Side-chain changes in a nanobody against a MIP18 family-like domain

This site on the MIP18 family-like domain-containing protein mixes nonpolar side chains with acidic ones and with the exposed backbone of loops. A binder has to cover the greasy parts without leaving polar groups stripped of water and unpaired. Nothing here is measured in a lab: every structure and outcome is a computed prediction.

Target: MAGTPEQPAVTTEVAPDATVKPEDVIEVLRQCFDPEIPVNIIDLGLVYDIAIKPARVDVKMTLTALGCPMAADVMADVRDHLLTLPGIADAGVDIVYEPVWTPERMSEEARWELGMV

Starting nanobody: EVQLQASGGGLVQAGGSLRLSCAASGSGGKIYAMAWYRQSPGKERELVAKSLSFMDLYADSVKGRFTISNDAAKNTVDLQMNSLKPEDTAVYYCNAQLFRIVGGRAEPSEVWGQGTQVTVSS

Co-folded model of the target and the binder:
């Protein structure tokens, strides 16, 4: 019996003295949207890694297409949202293209919203 | 506001081909999907093909025979229909799904074109 495909997990690294939890960061990132698709970046599977320090959060993410002209706007929006977290003074966003994004990284909920299932 | 104009319908013999075209004009949001639906008498409107920015979707009944093509520069979506069968007879509708960012939230909306009749004779 084949298992149901799962959305790949976001890798999180949390410093011992950090007060912000991964769940709080993920919730904030659910308010950030892809510029081409009206689905949040968590449900699209665009976020690869989250690193949490006492006053800083760093996010590694991708976009659905190479050379997206909106990359800087997306990075700024994500950074602005991360800075709303209590106790966070700085945030970094790194856009990477490895591993290559594929539609299989989307959550089941996102697939429903786009009419894929 | 966005408006859709569909064209290309008509009468064709079984085994023939038709190409439907749909052009979007106006403003009011960002189009993220364009699709063709069809409706036969007494049946529910059904998806035929849908073009998303990262993939195309097809109804099983048309897979391999129909091809959807999206030209983002012209804001058009075409449906190439080959190997047509009498059961493809229907009114075909173009559809666009859009969104706007309002108050930091994506607000989706949807627009429909007028139907165009496709009749496939045996």
């Amino acid at each position: 019996m084949a298992g149901t495909p799962e959305q790949p997990a976001v890798t999180t690294e949390v410093a011992p003295d950090a007060t912000v939890k991964p769940e709080d960061v993920i919730e904030v990132l659910r308010q950030c949207f892809d510029p081409e698709i009206p689905v949040n970046i968590i449900d699209l599977g665009l976020v690869y890694d989250i690193a949490i320090k006492p006053a800083r959060v760093d996010v590694k993410m991708t976009l659905t297409a190479l050379g997206c002209p909106m990359a800087a706007d997306v990075m700024a929006d994500v950074r602005d949202h991360l800075l709303t977290l209590p106790g966070i003074a700085d945030a970094g966003v790194d856009i990477v293209y490895e591993p290559v994004w594929t539609p299989e990284r989307m959550s089941e909920e996102a697939r429903w919203e786009l009419g894929m299932v | 506001e966005v408006q859709l104009q569909a064209s290309g319908g008509g009468l064709v013999q079984a085994g023939g081909s038709l190409r439907l075209s749909c052009a979007a004009s106006g403003s009011g949001g960002k189009i993220y999907a364009m699709a063709w639906y069809r409706q036969s008498p007494g049946k529910e409107r059904e998806l035929v093909a849908k073009s998303l920015s990262f993939m195309d979707l097809y109804a099983d009944s048309v897979k391999g025979r129909f091809t959807i093509s999206n030209d983002a520069a012209k804001n058009t979506v075409d449906l190439q229909m080959n190997s047509l069968k009498p059961e493809d007879t229907a009114v075909y509708y173009c559809n666009a799904q859009l969104f706007r960012i309002v108050g930091g939230r994506a607000e989706p909306s949807e627009v429909w074109g007028q139907g165009t009749q496709v009749t496939v004779s045996s």

Numbering runs sequentially along each chain and follows no antibody scheme. The starting binder meets the target through K30 and Y32 in CDR1, K50, F54, M55 and L57 in CDR2, and F99 and A106 in CDR3. Each mutant is built on the best design so far and compared with it.

The first mutant is L52W/A106Y. L52 only grazes target L114 and M116, while A106 rests on target F33 and P38. For this mutant, the interface is predicted to bind better, and both changes are kept. W52 hydrogen-bonds to the target's L114 backbone and covers its G115 and M116, though binder L57 loses touch with M116. Y106 keeps alanine's partners. The indole's added contacts may explain the gain, but neither change is made alone.

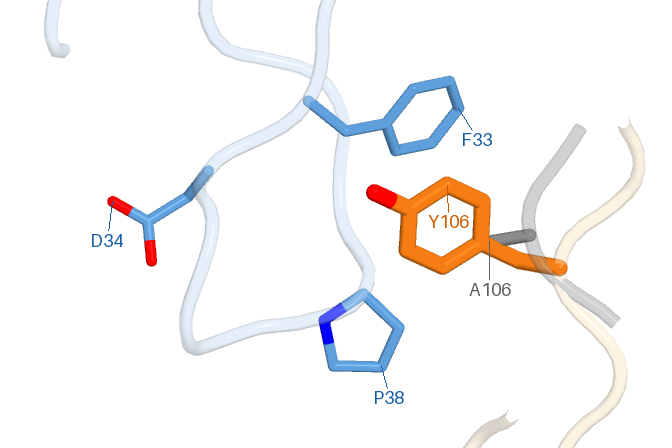
A106Y beside target F33, D34 and P38, with the old side chain gray, the new one orange and the target's residues blue. These views use one predicted model apiece and draw its polar contacts as dashes; a bond that most other predictions lack is treated as absent in the text.

F54Q replaces a ring nestled among target I37, W101, P103, M106, L114 and M116. The mutant's predicted affinity is far lower than that of the best design so far. No reliable complex emerges, probably because a polar amide is a poor fit for this hydrophobic pocket. F54 stays.

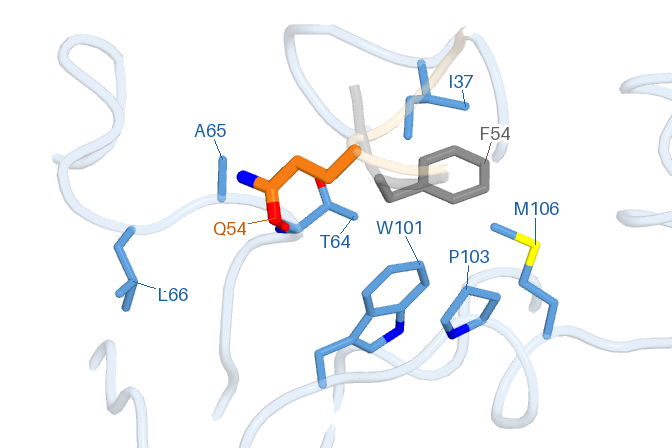
F54Q laid onto the earlier pose, with target I37, T64, A65, L66, W101, P103 and M106.

Y106V shrinks the side chain lying against target F33 and P38. Swapping it in is expected to leave the binder about equally good. Valine reaches both residues, so the ring seems dispensable here. Y106 stays for lack of a gain.

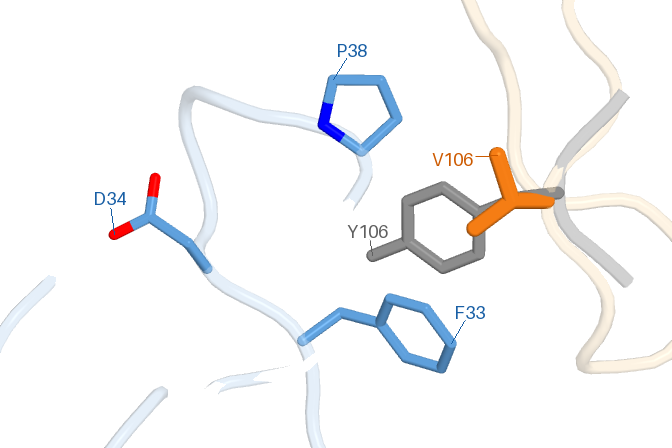
Y106V with target F33, D34 and P38.

Y106L puts leucine against the same target pair. It probably impairs binding, going by the prediction, and is dropped. Leucine also touches both, so the contacts do not explain why it differs from valine.

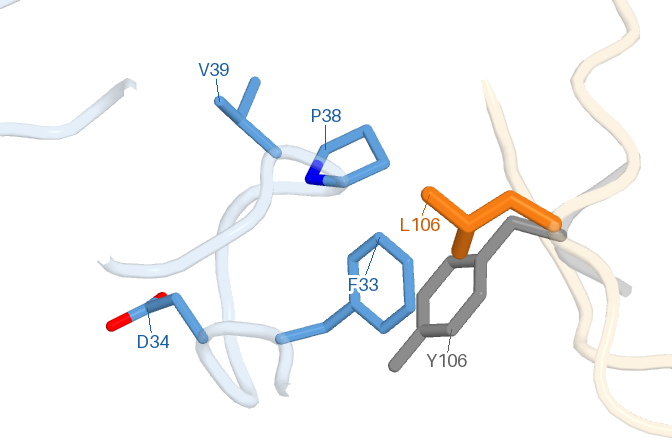
Y106L with target F33, D34, P38 and V39.

Y32D exchanges a ring touching target P38 and L114 for a short acid. When introduced, it greatly impairs modelled binding, and the binder cannot be placed with confidence. Lost nonpolar cover is a likely cause, perhaps compounded by repulsion from target E36. Y32 stays.

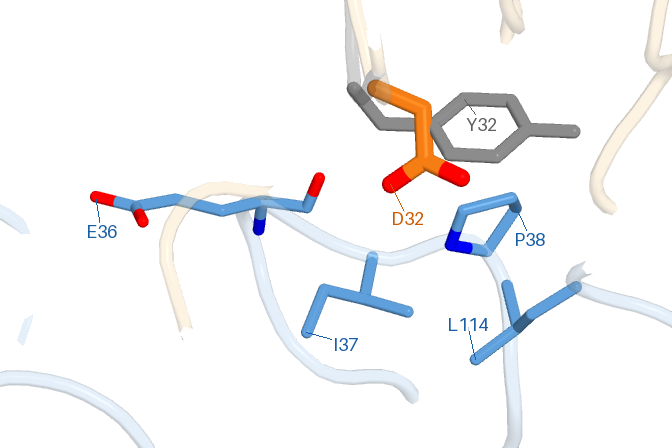
Y32D laid onto the earlier pose, with target E36, I37, P38 and L114.

K30R alters a lysine that lies along target E36 and hydrogen-bonds to the backbone of target P35. For this mutant, the computed interface binds much as before. Arginine gives up the backbone bond and forms a salt bridge with E36, apparently an even trade. K30 stays.

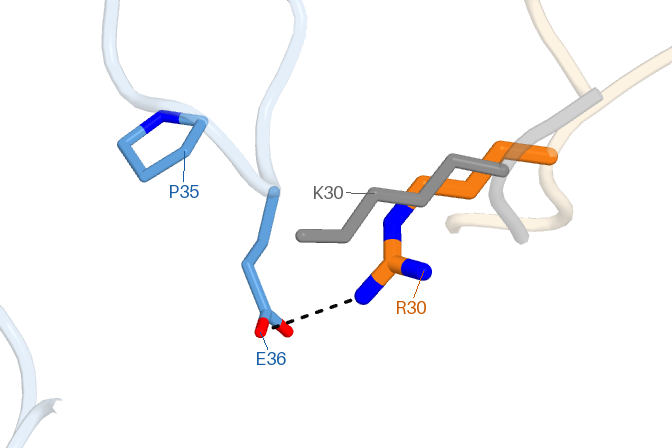
K30R with target P35 and E36.

P108K changes a CDR3 proline that has no lasting contact with the target. Predicted affinity comes out higher, and K108 is carried forward. Lysine leans on target P38 and forms both a salt bridge and a backbone hydrogen bond with target E113. Binder Y106 also gains contact with target V39 and a bond to the target's I37 backbone. The benefit plausibly comes from this wider CDR3 footprint.

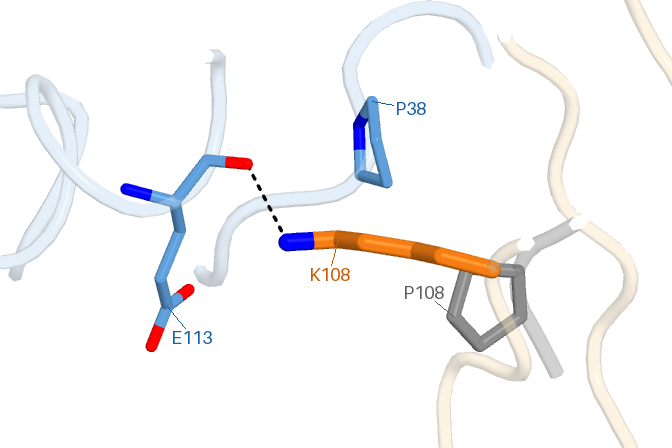
P108K with target P38 and E113.

Y106A restores the starting residue where tyrosine now touches target F33, P38 and V39 and bonds to the target backbone at D34, I37 and V39. The swap is expected to leave a weaker binder, and it is dropped. Alanine retains only F33 and P38, and seems to offer nothing in return for the lost contacts.

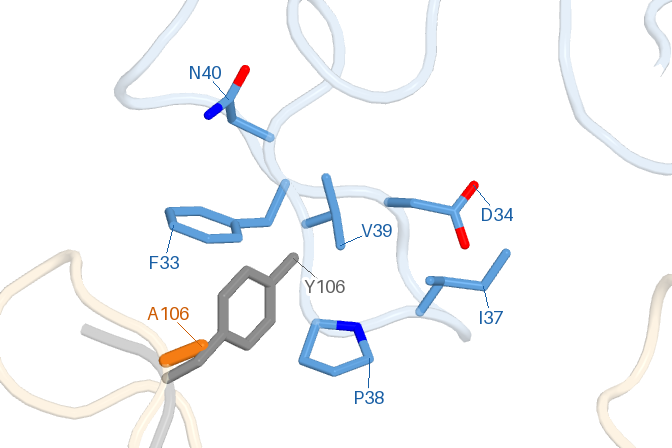
Y106A with target F33, D34, I37, P38, V39 and N40.

K108E reverses the charge of the residue that touches target P38 and pairs with target E113. It is predicted to impair binding. Glutamate keeps only P38, and binder Y106 loses its bond to target I37. The two acids probably repel each other, and K108 stays.

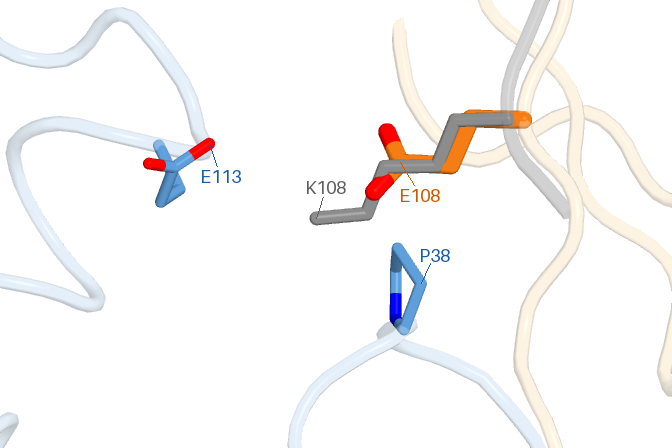
K108E with target P38 and E113.

K30Y puts a ring where lysine meets target E36 and the backbone of target P35. In this binder, the change weakens modelled binding and is dropped. Tyrosine still touches E36 but makes neither lysine's hydrogen bond nor arginine's salt bridge, suggesting that this spot suits a positively charged donor.

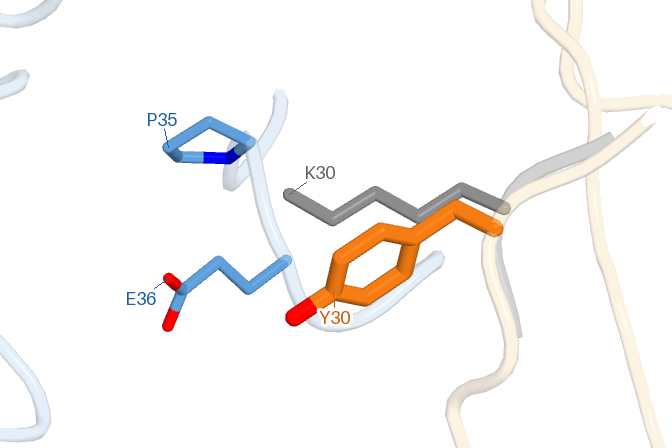
K30Y with target P35 and E36.

Y32F/K108L removes the hydroxyl from the ring on target P38 and L114, along with the charge paired with target E113. For this mutant, the predicted interface binds about as well, and neither change is kept. F32 holds the same partners, and L108 lies against target P38 and E113. Nonpolar contact may stand in for the salt bridge, although the two changes could be offsetting each other.

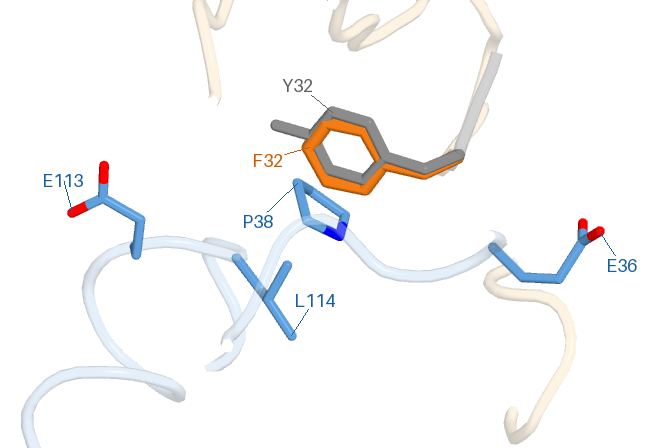
Y32F with target E36, P38, E113 and L114.

Y106P replaces the tyrosine that covers target F33, P38 and V39 and bonds to the nearby target backbone. Computed affinity is higher than that of the best design so far, and P106 is carried forward. Proline touches just F33 and P38, while binder R105 gains a hydrogen bond to target Q31. Alanine has the same partners as proline yet fares worse, so proline may help by holding CDR3 in a favorable shape.

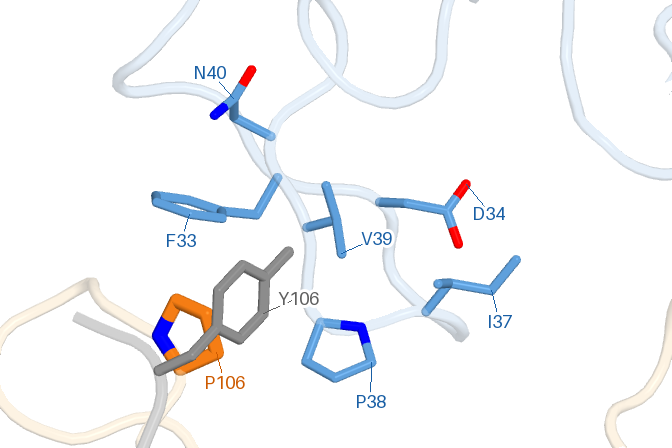
Y106P with target F33, D34, I37, P38, V39 and N40.

F99Y adds a hydroxyl to the ring against target E36 and P38. Swapping it in is predicted to make the binder weaker. Tyrosine bonds to the backbone of target P35 and keeps P38, but loses E36. The new bond may not repay that loss and the cost of taking the hydroxyl out of water. F99 stays.

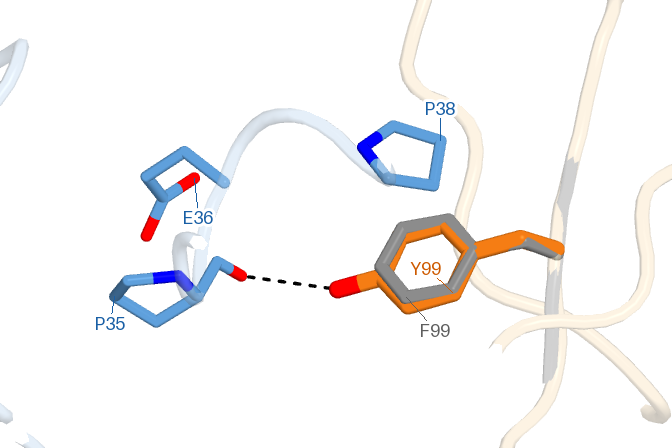
F99Y with target P35, E36 and P38.

F54I/R105Y changes both the ring in the hydrophobic pocket and the arginine that bonds to target Q31 and touches target F33. The pair is expected to impair binding and is dropped. I54 keeps target I37, W101, M106 and M116 but misses P103 and L114, while Y105 keeps only F33. From this mutant alone, either change could be responsible.

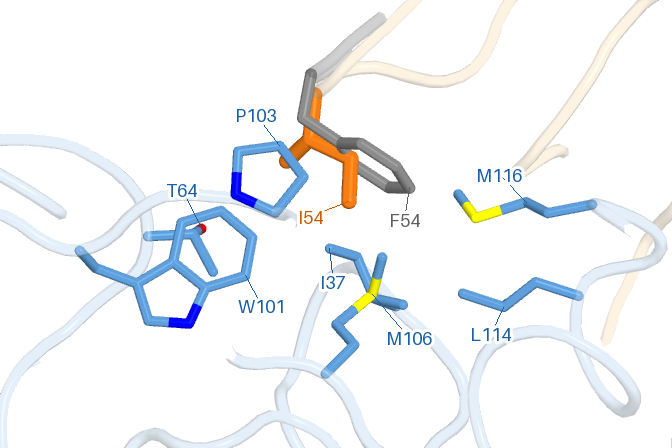
F54I with target I37, T64, W101, P103, M106, L114 and M116.

R105Y now comes by itself, replacing the same arginine at target Q31 and F33. Introduced alone, it has little effect on predicted binding and is not kept. Tyrosine holds F33 without the Q31 bond, and binder F54 and M55 lose target L114 and M116, respectively. Since these losses are tolerated, the double mutant's decline points to F54I, which probably fills the pocket less well.

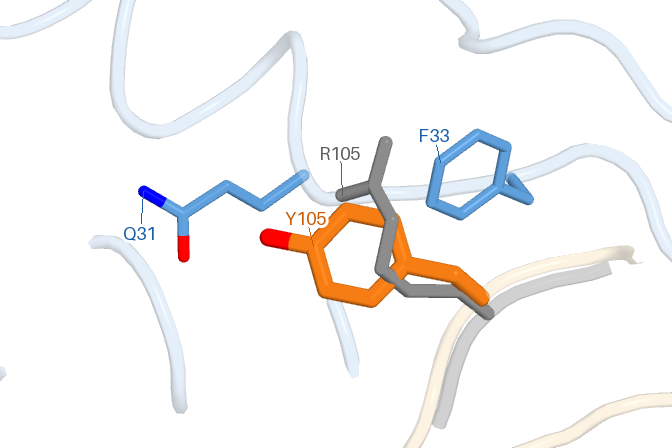
R105Y with target Q31 and F33.

K50L/W52V replaces two hydrogen-bond donors to the target's L114 backbone, of which W52 also covers target L114, G115 and M116. For this mutant, the modelled interface binds far worse, and both changes are dropped. L50 merely brushes L114 and M116, and V52 makes no consistent contact. Binder M55, L57 and Q97 pick up target P103, M116 and the L114 backbone, respectively, but apparently cannot replace the lost hold on this stretch.

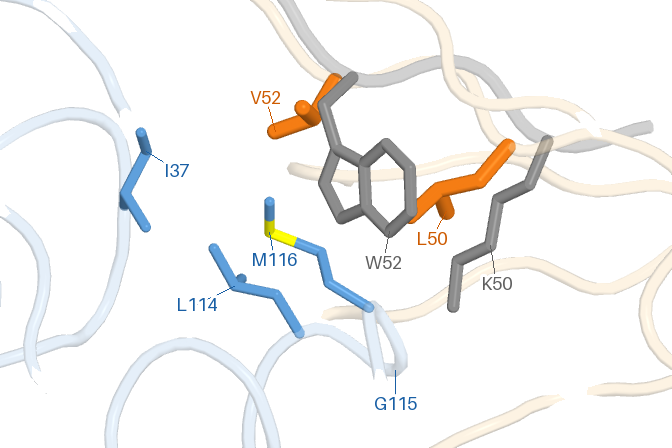
K50L/W52V with target I37, L114, G115 and M116.

K50H changes only the lysine bonded to the target's L114 backbone. Predicted affinity seems about the same, and K50 stays. Histidine loses the bond and only skims target G115, so that bond looks dispensable. This hints that losing W52 drives the previous result, though leucine at 50 could carry its own penalty.

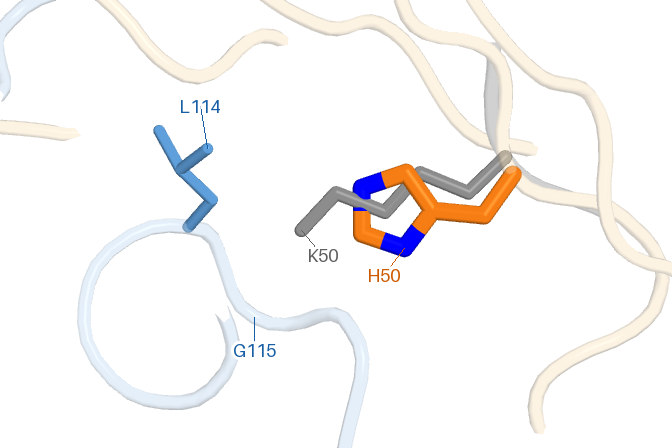
K50H with target L114 and G115.

Y32T puts a small, neutral side chain in place of the ring on target P38 and L114. The swap is expected to leave a much weaker binder, and it is dropped. No trustworthy bound arrangement is found. With threonine faring like aspartate, and phenylalanine tolerated in a double mutant, the missing ring is a likelier cause than charge.

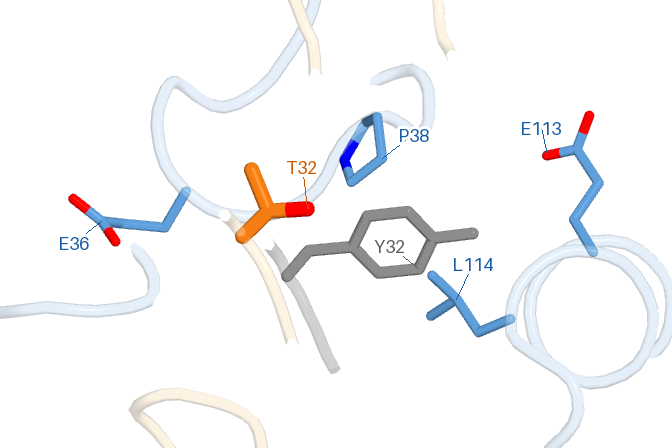
Y32T laid onto the earlier pose, with target E36, P38, E113 and L114.

The best design overall carries L52W/A106P/P108K relative to the start. Its interface is modelled with confidence, and it is predicted to bind far better than the starting nanobody.

Final design: EVQLQASGGGLVQAGGSLRLSCAASGSGGKIYAMAWYRQSPGKERELVAKSWSFMDLYADSVKGRFTISNDAAKNTVDLQMNSLKPEDTAVYYCNAQLFRIVGGRPEKSEVWGQGTQVTVSS

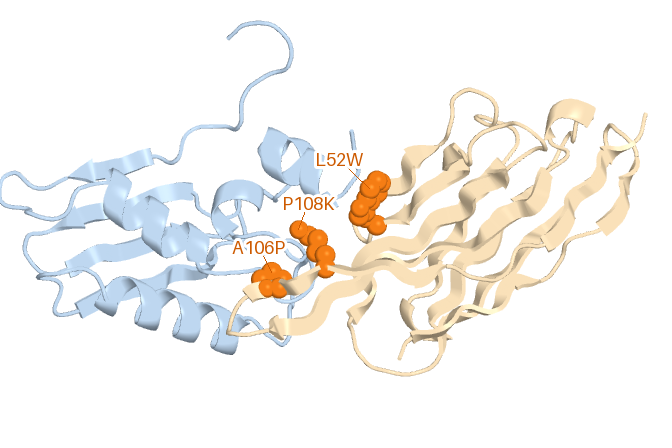
The final complex, with the target pale blue, the binder pale orange and side chains that differ from the start as orange spheres.

The predictions favor an interface carried by aromatic rings: binder F54 in the pocket around target I37, W101 and M106, a ring at 32 across target P38 and L114, and probably W52 along target L114 to M116. Around these, they favor phenylalanine at 99, lysine or arginine at 30 beside target E36, and proline at 106 against target F33 and P38. Position 108 suits a side chain that reaches target P38 and E113, either lysine or possibly leucine. Binder positions 50 and 105 tolerate histidine and tyrosine, respectively.

The predictions argue most strongly against small polar residues at 32, glutamine at 54, and replacing K50 and W52 together with aliphatic residues. They also disfavor an acid at 108, tyrosine at 30 or 99, alanine or leucine at 106, and probably isoleucine at 54. On this target, well-fitted nonpolar contact and compatible charge appear to count for more than any single hydrogen bond.